# A nanobody on the surface of a secondary thiamine-phosphate synthase

The surface this binder covers runs from a proline-containing loop, through a short strand bearing a tyrosine and a methionine, to a helix rich in acidic side chains. It belongs to a secondary thiamine-phosphate synthase enzyme from Eubacteriales. The binder is a nanobody, a single antibody domain of 123 residues with three binding loops, CDR1, CDR2 and CDR3. All structures here are computed, and each effect comes from comparing predicted interfaces rather than from measurement.

Target sequence: MNNAKQTFTITIPSKTGYMDLTEDVMECVRRSNIRNGIITVSSMHTTASVFTATNDPEALNGYLKYYEKVSTLAEEPLRAAICHQLAGGSVTAAICDSEISLGLSQYIIYMDFDGEREKTVEINIVGE

Starting binder: EVQLVESGGGLVQPGGSLRLSCAASGFTFINYIMSWVRQAPGKGLEWVATISYNSRNIDYVDSVKGRFTISRDNAKKSLYLQMNSLRAEDTAVYYCAARPRFVAAADDDLTYRGQGTLVTVSS

Here is the predicted structure of the unmutated complex.
């Protein structure tokens, strides 16, 4: 049983935004030399999320609008944290034959709700 | 301040080769998809090639496939275009262009283009 850990730092240069991390995560799996196991990809912040979704910009923009609208139930300092809870903080997936097991048209999306600051995403891999 | 500075253009005979370079600064290079676009005298802009942030996805306009090679060096924050078997129709000003791989909610245009380098293919 082997372990690998890697962190990414990401800065979105606006208050909100998103980025497809799927290829970054797949490269981590390849560098780990773990062929079969479990990977987690976690936002290390309560104001940014990592989740699986389509990578269609129309859909992702819609999700962002939805999260922001619901977040107005709270005062400004807490709104980004509500968005984080709505979108989810982490992804867990299987690794099979050095590939991440994702569903059809699923991608690993990073979404930032309080941007213009550097944030950290942590990747942990356990397997053989 | 964002800068994209192209170099390596010049006069070359048909069948010749040139290597273009683009030095980038003022933005996080690895978060940008990089492209070469060109503008022939009196014509509009034509997309030439695009390379993803990690160089795993590369695409070319059909007219340059097999002759041109795009590459990037993220450590040096540089984009390159190796142009072989040049033809008269490749004569153009070549621009380095950057487009973010992220989406930002602000309504600002975060795409950048350099000032270009002239390539002339002539006998």
């Amino acid at each position: 049983m082997n372990n690998a850990k890697q962190t990414f730092t990401i800065t979105i240069p606006s208050k909100t935004g998103y980025m497809d991390l799927t290829e970054d995560v797949m490269e981590c799996v390849r560098r780990s030399n773990i062929r079969n196991g479990i990977i987690t990809v976690s936002s290390m912040h309560t104001t940014a999320s990592v989740f699986t979704a389509t990578n269609d910009p129309e859909a992702l923009n819609g999700y962002l609008k939805y999260y922001e609208k619901v977040s107005t139930l709270a005062e400004e300092p807490l709104r980004a944290a509500i968005c984080h809870q709505l979108a989810g903080g982490s992804v867990t997936a299987a690794i099979c034959d050095s590939e991440i097991s994702l569903g059809l048209s699923q991608y690993i999306i990073y979404m930032d709700f309080d941007g213009e600051r550097e944030k950290t995403v942590e990747i942990n891999i356990v397997g053989e | 301040e964002v800068q994209l500075v192209e170099s390596g253009g010049g006069l070359v005979q048909p069948g010749g080769s040139l290597r273009l370079s683009c030095a980038a600064s003022g933005f996080t290079f690895i978060n940008y998809i990089m492209s070469w676009v060109r503008q022939a005298p009196g014509k509009g802009l034509e997309w030439v090639a695009t390379i993803s942030y990690n160089s795993r996805n590369i695409d070319y306009v059909d007219s340059v496939k097999g002759r041109f090679t795009i590459s990037r060096d993220n450590a040096k924050k540089s984009l390159y275009l190796q142009m072989n078997s040049l033809r008269a129709e490749d004569t153009a000003v070549y621009y380095c262009a950057a487009r973010p791989r992220f989406v930002a909610a602000a309504d600002d245009d975060l795409t950048y283009r350099g000032q270009g380098t002239l390539v002339t293919v002539s006998s």

Residues are numbered sequentially along each chain, not by an antibody scheme. At the start, the binder's CDR3 lies along the target's loop and strand, while CDR2 faces the helix. Each new design makes one substitution in the best design so far.

## CDR2 at the far end of the helix

Histidine in place of the binder's Arg56 is predicted to leave affinity about unchanged. The arginine sits close to the target's Arg30, pairing two positive charges. Histidine is shorter and mostly neutral, and it only grazes the target's Glu23, Glu27 and Arg30, while the binder's Asn54 gains a hydrogen bond to that same Glu23. These changes look helpful, so the contacts do not explain the lack of a gain. Arg56 stays.

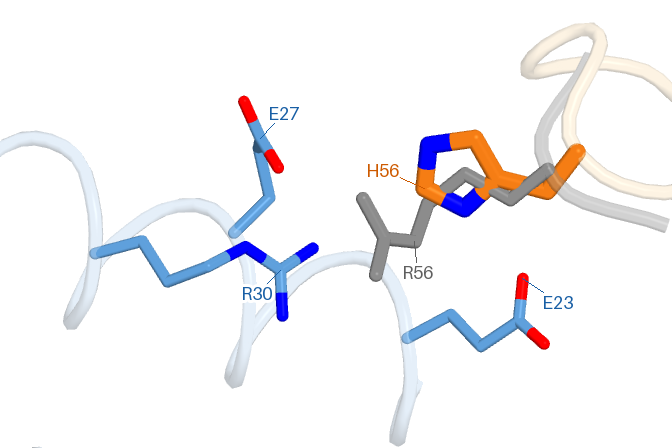
Histidine (orange) in place of the binder's Arg56 (gray), with the target's Glu23, Glu27 and Arg30 in blue. Dashes in these pictures mark polar contacts in a single prediction; the text follows the consensus of the predictions, so the two can differ.

## CDR3 between the loop and the strand

The design with isoleucine in place of the binder's Phe102 is expected to bind less tightly than the starting design. The phenylalanine ring rests against the target's Ile12, Pro13 and Met19, a nonpolar patch spanning loop and strand. Isoleucine is also hydrophobic, but it is smaller and branches near the backbone, so it may be unable to cover that patch. The design has no reliably predicted position on the target, which leaves its contacts unknown.

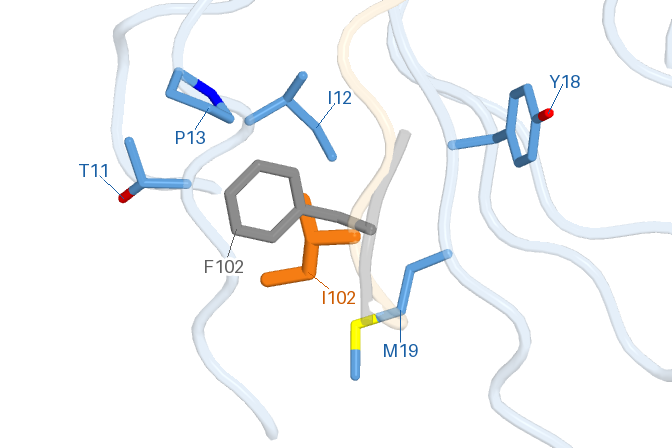
Isoleucine in place of the binder's Phe102, with the target's Thr11, Ile12, Pro13, Tyr18 and Met19.

With histidine in place of Phe102, modelled binding strength seems lower than at the start. Histidine keeps a flat ring, though a smaller and more polar one, and the complex becomes uncertain. Its nitrogens prefer hydrogen-bonding partners, which the target's nonpolar patch is poorly equipped to supply.

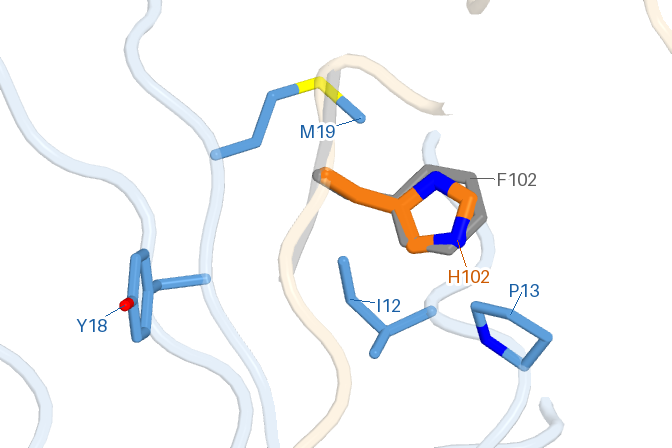
Histidine in place of the binder's Phe102, with the target's Ile12, Pro13, Tyr18 and Met19.

Leucine in place of Phe102 compromises predicted affinity. Leucine branches farther from the backbone than isoleucine, yet it too gives no dependable arrangement of the two proteins. Taken together, these substitutions suggest that the patch needs a side chain that is both broad and nonpolar. The binder keeps Phe102.

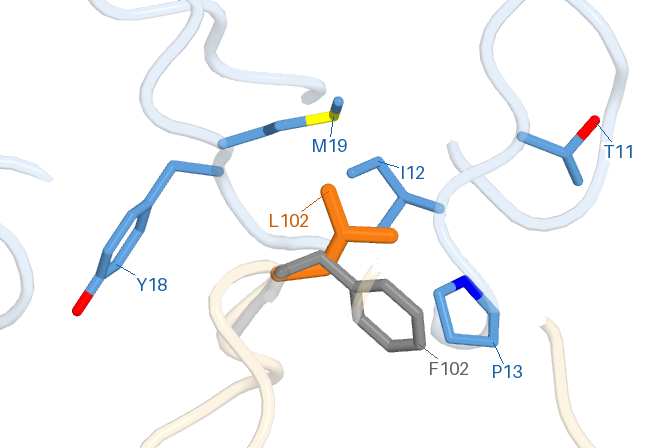
Leucine in place of the binder's Phe102, with the target's Thr11, Ile12, Pro13, Tyr18 and Met19.

## Where the strand meets the helix

The design with methionine in place of the binder's Arg101 is predicted to bind less tightly than the starting design. Arginine lies against the target's Met19, hydrogen-bonds to the backbone of its Asp20 and forms a salt bridge, a close pairing of opposite charges, with its Asp24. Methionine could imitate the packing, but it has no charge and cannot donate that hydrogen bond. This is the likely cost, although the new complex is too uncertain to inspect.

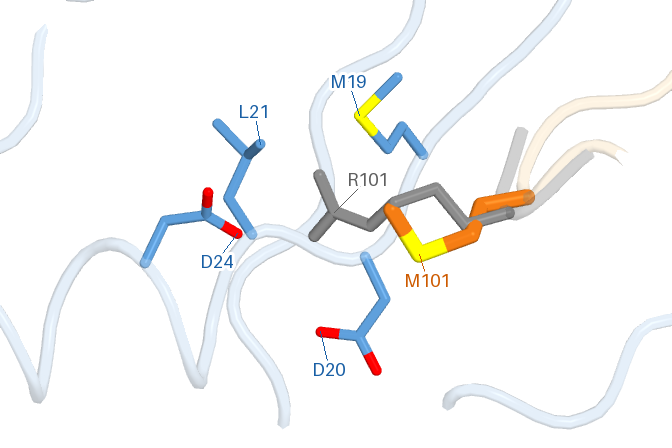
Methionine in place of the binder's Arg101, laid onto the earlier design's pose, with the target's Met19, Asp20, Leu21 and Asp24.

With lysine in place of the binder's Tyr53, computed binding strength seems lower. Tyrosine leans on the target's Glu23 and Asp24 and hydrogen-bonds to both the backbone and the side chain of that aspartate. A positive lysine might look well suited to these acids, but no trustworthy placement emerges for the design. Charge apparently cannot stand in for a rigid ring with a polar tip, and Tyr53 stays.

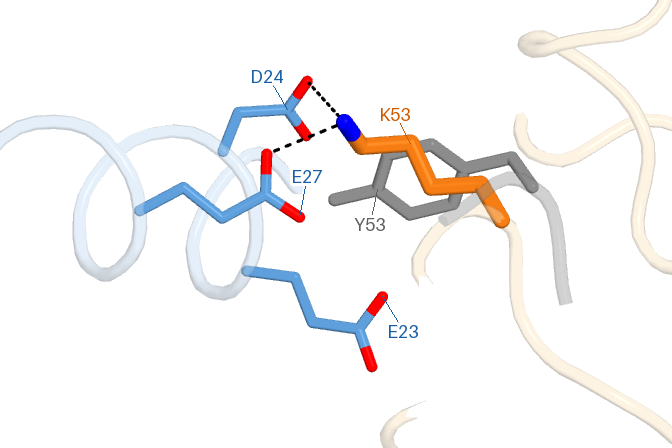
Lysine in place of the binder's Tyr53, with the target's Glu23, Asp24 and Glu27.

## The rim of the interface

Glutamate in place of the binder's Asn31 leaves predicted affinity roughly intact. This CDR1 asparagine only brushes the target's Thr11 and Met19, whereas the longer glutamate reaches far enough to lie against the methionine. A closer contact need not be a gain, perhaps because a charged group has little to earn beside a nonpolar side chain. The substitution is not carried forward.

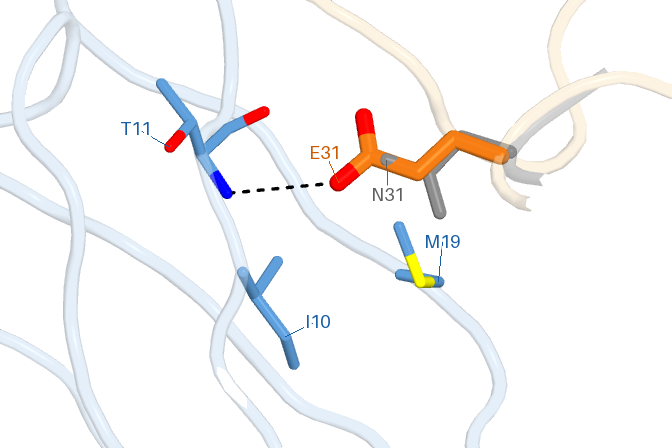
Glutamate in place of the binder's Asn31, with the target's Ile10, Thr11 and Met19.

The design with isoleucine in place of the binder's Leu110 is expected to bind less tightly than the starting design. This CDR3 leucine makes only glancing contact with the target's Pro13, and with isoleucine the binder's position is unresolved. So light a contact does not explain the loss, though branching nearer the backbone might alter the shape of CDR3.

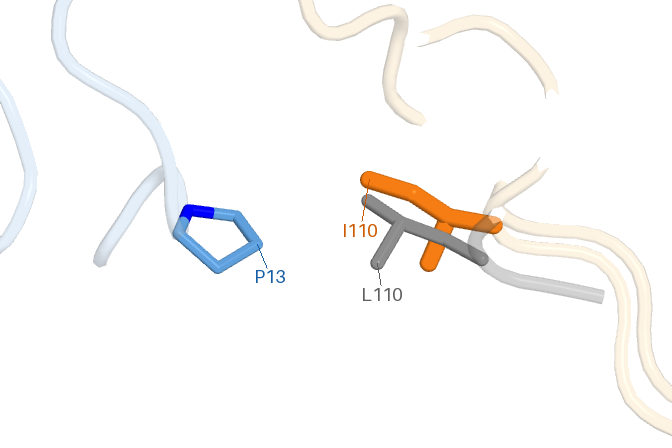
Isoleucine in place of the binder's Leu110, with the target's Pro13.

## CDR2 at the first turn of the helix

With asparagine in place of the binder's Tyr53, predicted binding strength seems lower than at the start. Asparagine can form hydrogen bonds, but it is probably too short to reproduce those that tyrosine makes with the target's Asp24, and like lysine it offers no ring to the helix. Its own contacts cannot be read with confidence.

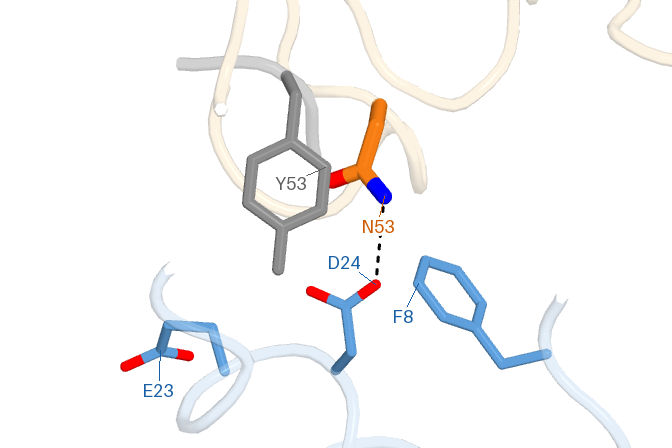
Asparagine in place of the binder's Tyr53, with the target's Phe8, Glu23 and Asp24.

## CDR3 in the bend of the loop

Serine in place of the binder's Ala104 reduces predicted affinity. The alanine lightly touches the target's Ile12, Ser14, Thr16 and Gly17, where the loop turns into the strand. Serine adds only a hydroxyl, yet the design has no well-defined fit. One possibility is that the hydroxyl gives up water without finding a partner in return.

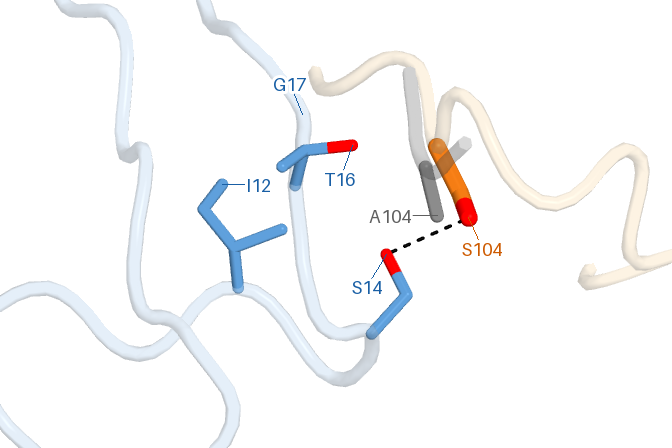
Serine in place of the binder's Ala104, with the target's Ile12, Ser14, Thr16 and Gly17.

The design with tyrosine in place of Ala104 is modelled as binding less tightly, and its placement is also uncertain. On either side of the alanine, the binder's Val103 and Ala105 form backbone-to-backbone hydrogen bonds with the target's Tyr18 and Thr16, respectively. Chains held so close may leave little room for anything beyond a methyl group, which would fit the serine result too. The starting design remains the best design so far.

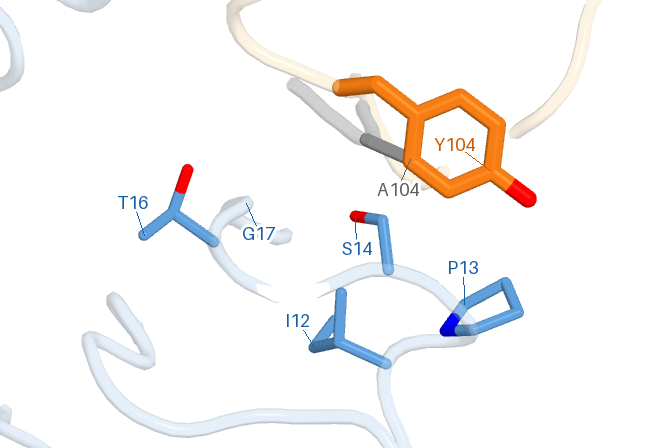
Tyrosine in place of the binder's Ala104, with the target's Ile12, Pro13, Ser14, Thr16 and Gly17.

## The acidic face of the helix

With arginine in place of the binder's Asn54, predicted binding strength seems higher than at the start. Asparagine hardly reaches the target's Glu23. Arginine lies along the target's Glu23 and Glu27, forms a salt bridge with its Asp24, and hydrogen-bonds to Glu23 through its own backbone. A long, positive side chain plausibly suits this cluster of acids.

The neighbors adjust as well. The binder's Ser52 gains a hydrogen bond to the target's Glu23, and the binder's Tyr53 gains hydrogen bonds to the target backbone at Asp20 and Glu23. In CDR3, Phe102 loses its packing against the target's Ile12, and Ala105 its packing against the target's Thr16. The Arg54 design becomes the best design so far.

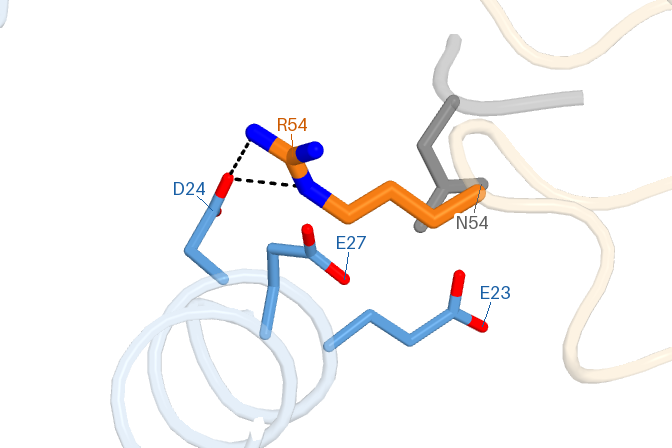
Arginine in place of the binder's Asn54, with the target's Glu23, Asp24 and Glu27.

Serine in place of the new Arg54 severely compromises predicted affinity. A short, neutral side chain cannot form the salt bridge with the target's Asp24 and is unlikely to span its Glu23 and Glu27. No convincing complex emerges, and the arginine stays.

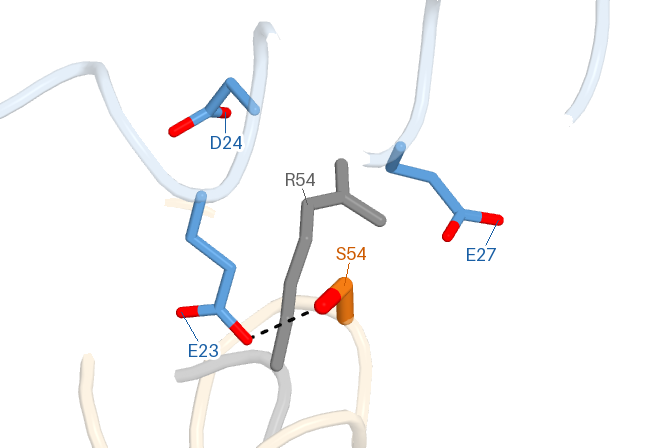
Serine in place of the binder's Arg54, with the target's Glu23, Asp24 and Glu27.

## CDR3 beside the proline

The design with tyrosine in place of the binder's Leu110 is predicted to bind more tightly than the best design so far. Where leucine only skims the target's Pro13, tyrosine settles against it. Aromatic rings often pair well with the ring of proline, and tyrosine has a reach and a flat face that both leucine and isoleucine lack, which may account for the gain. Tyr110 is carried forward with Arg54.

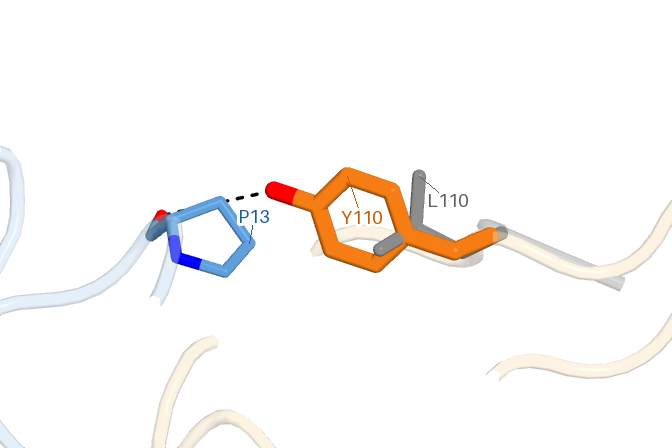
Tyrosine in place of the binder's Leu110, with the target's Pro13.

## CDR2 across the helix

With alanine in place of the binder's Arg54, computed binding strength seems far lower than for the best design so far. In that design, arginine rests against the target's Glu23, Asp24 and Glu27 and keeps its salt bridge to the aspartate. Alanine leaves the complex ill defined. As with serine, length and charge disappear together, so this result cannot separate their roles.

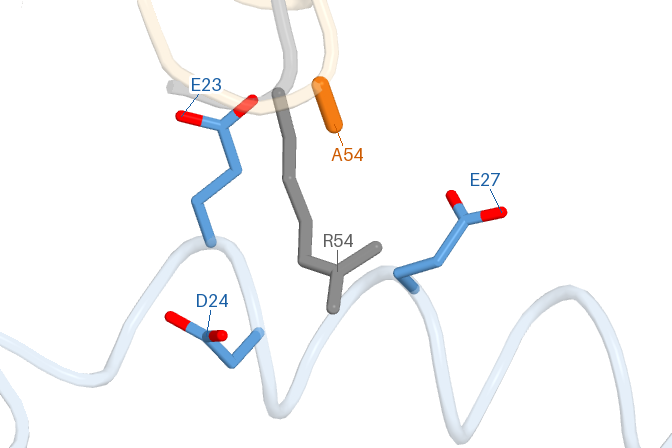
Alanine in place of the binder's Arg54, with the target's Glu23, Asp24 and Glu27.

Phenylalanine in place of the binder's Tyr53 sharply lowers predicted affinity. Only the hydroxyl is removed, and the ring still lies against the target's Glu23 and Asp24. Gone are the hydrogen bonds to the target's Asp24 side chain and to its backbone at Asp20 and Glu23. The binder's Arg54 also loses its backbone hydrogen bond to the target's Glu23 and its packing against Glu23 and Asp24. The hydroxyl therefore seems both to grip the target and to help seat the neighboring residue.

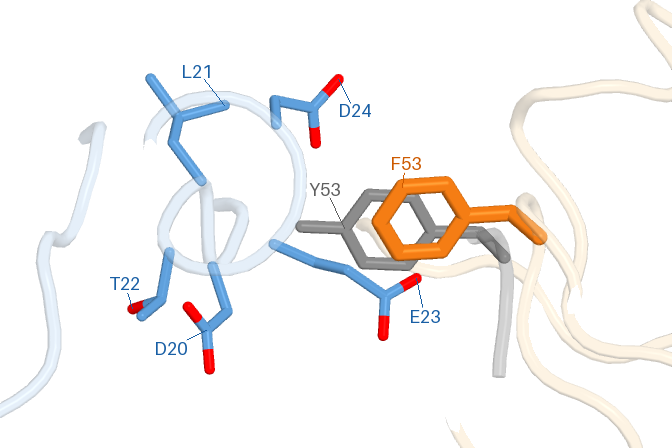
Phenylalanine in place of the binder's Tyr53, with the target's Asp20, Leu21, Thr22, Glu23 and Asp24.

The design with tyrosine in place of the binder's Arg54 is expected to bind far less tightly than the best design so far. Tyrosine keeps the backbone hydrogen bond and still covers the target's Glu23, Asp24 and Glu27, but it makes no salt bridge. Elsewhere, the binder's Tyr53 loses its bond to the target's Glu23 backbone and its packing against Asp24. The binder's Ala104 eases off the target's Pro13, while Ala105 regains packing against the target's Thr16.

Since bulk alone does not suffice, positive charge is probably what sets arginine apart from asparagine, serine, alanine and tyrosine here. Both Tyr53 and Arg54 stay in the binder.

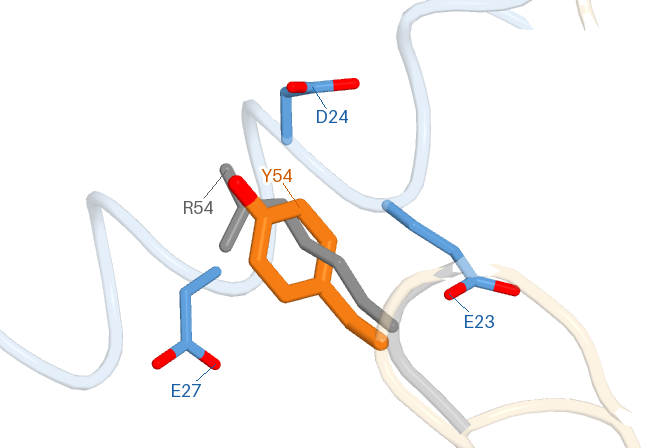
Tyrosine in place of the binder's Arg54, with the target's Glu23, Asp24 and Glu27.

## CDR3 along the loop's backbone

With asparagine in place of the binder's Ala106, predicted binding strength seems higher than for the best design so far. Alanine scarcely meets the target's Ser14. Asparagine rests against that serine and hydrogen-bonds to the backbone of the target's Pro13. Its amide can donate to a backbone carbonyl, and it appears to have the length needed to reach this one. Asn106 is kept.

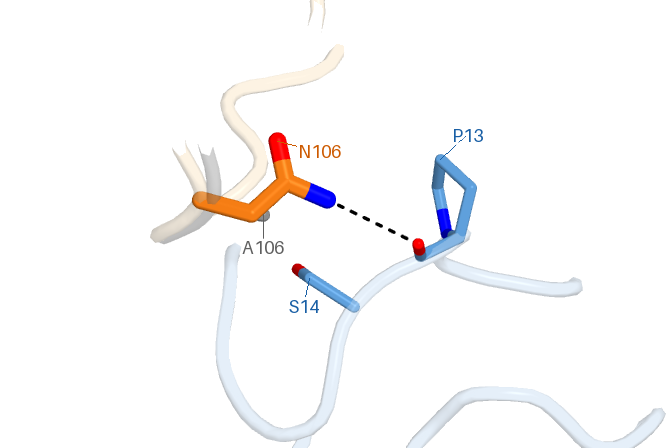
Asparagine in place of the binder's Ala106, with the target's Pro13 and Ser14.

## The whole interface

The best design overall carries arginine in place of Asn54, asparagine in place of Ala106 and tyrosine in place of Leu110. It is predicted to bind far better than the starting design, with moderate confidence in the modelled interface. Whether it really binds is unknown.

Final binder: EVQLVESGGGLVQPGGSLRLSCAASGFTFINYIMSWVRQAPGKGLEWVATISYRSRNIDYVDSVKGRFTISRDNAKKSLYLQMNSLRAEDTAVYYCAARPRFVAANDDDYTYRGQGTLVTVSS

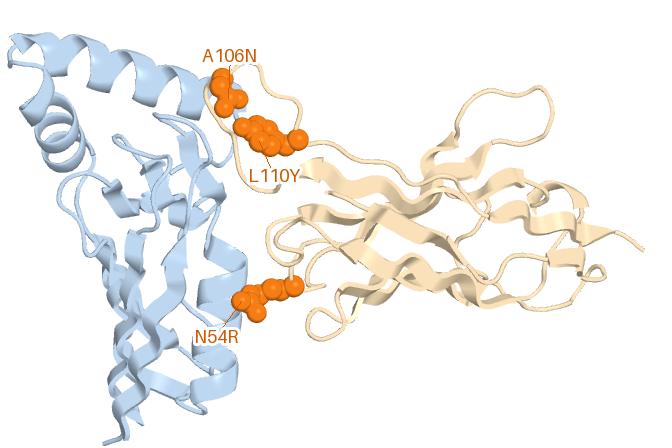
The whole final complex, with the target in pale blue, the binder in pale orange and the side chains that differ from the start as orange spheres.

At the target's acidic helix, the predictions favor positive charge and hydrogen-bond donors in particular places. The binder does best with a long, positive arginine at position 54 and a tyrosine, hydroxyl included, at position 53. Its Arg101 joins Arg54 in pairing with the target's Asp24. In the final complex, the binder's Ser52 and Asn57 also hydrogen-bond to the target's Glu23, though neither is tested by substitution.

Along the loop and strand, the predictions favor aromatic packing and a close backbone fit. The binder's Phe102 covers the target's Pro13 and Met19, and its Tyr110 lies against the same proline and bonds to its backbone. The binder's Val103 and Ala105 pair with the target backbone, with a small alanine preferred between them and an amide at position 106.

The predictions argue against neutral replacements for the binder's Arg54 or Arg101, trading away Tyr53, smaller or more polar side chains at position 102, larger ones at 104, and isoleucine at 110. Binder positions 31 and 56 each tolerate the substitution tried, with no predicted gain.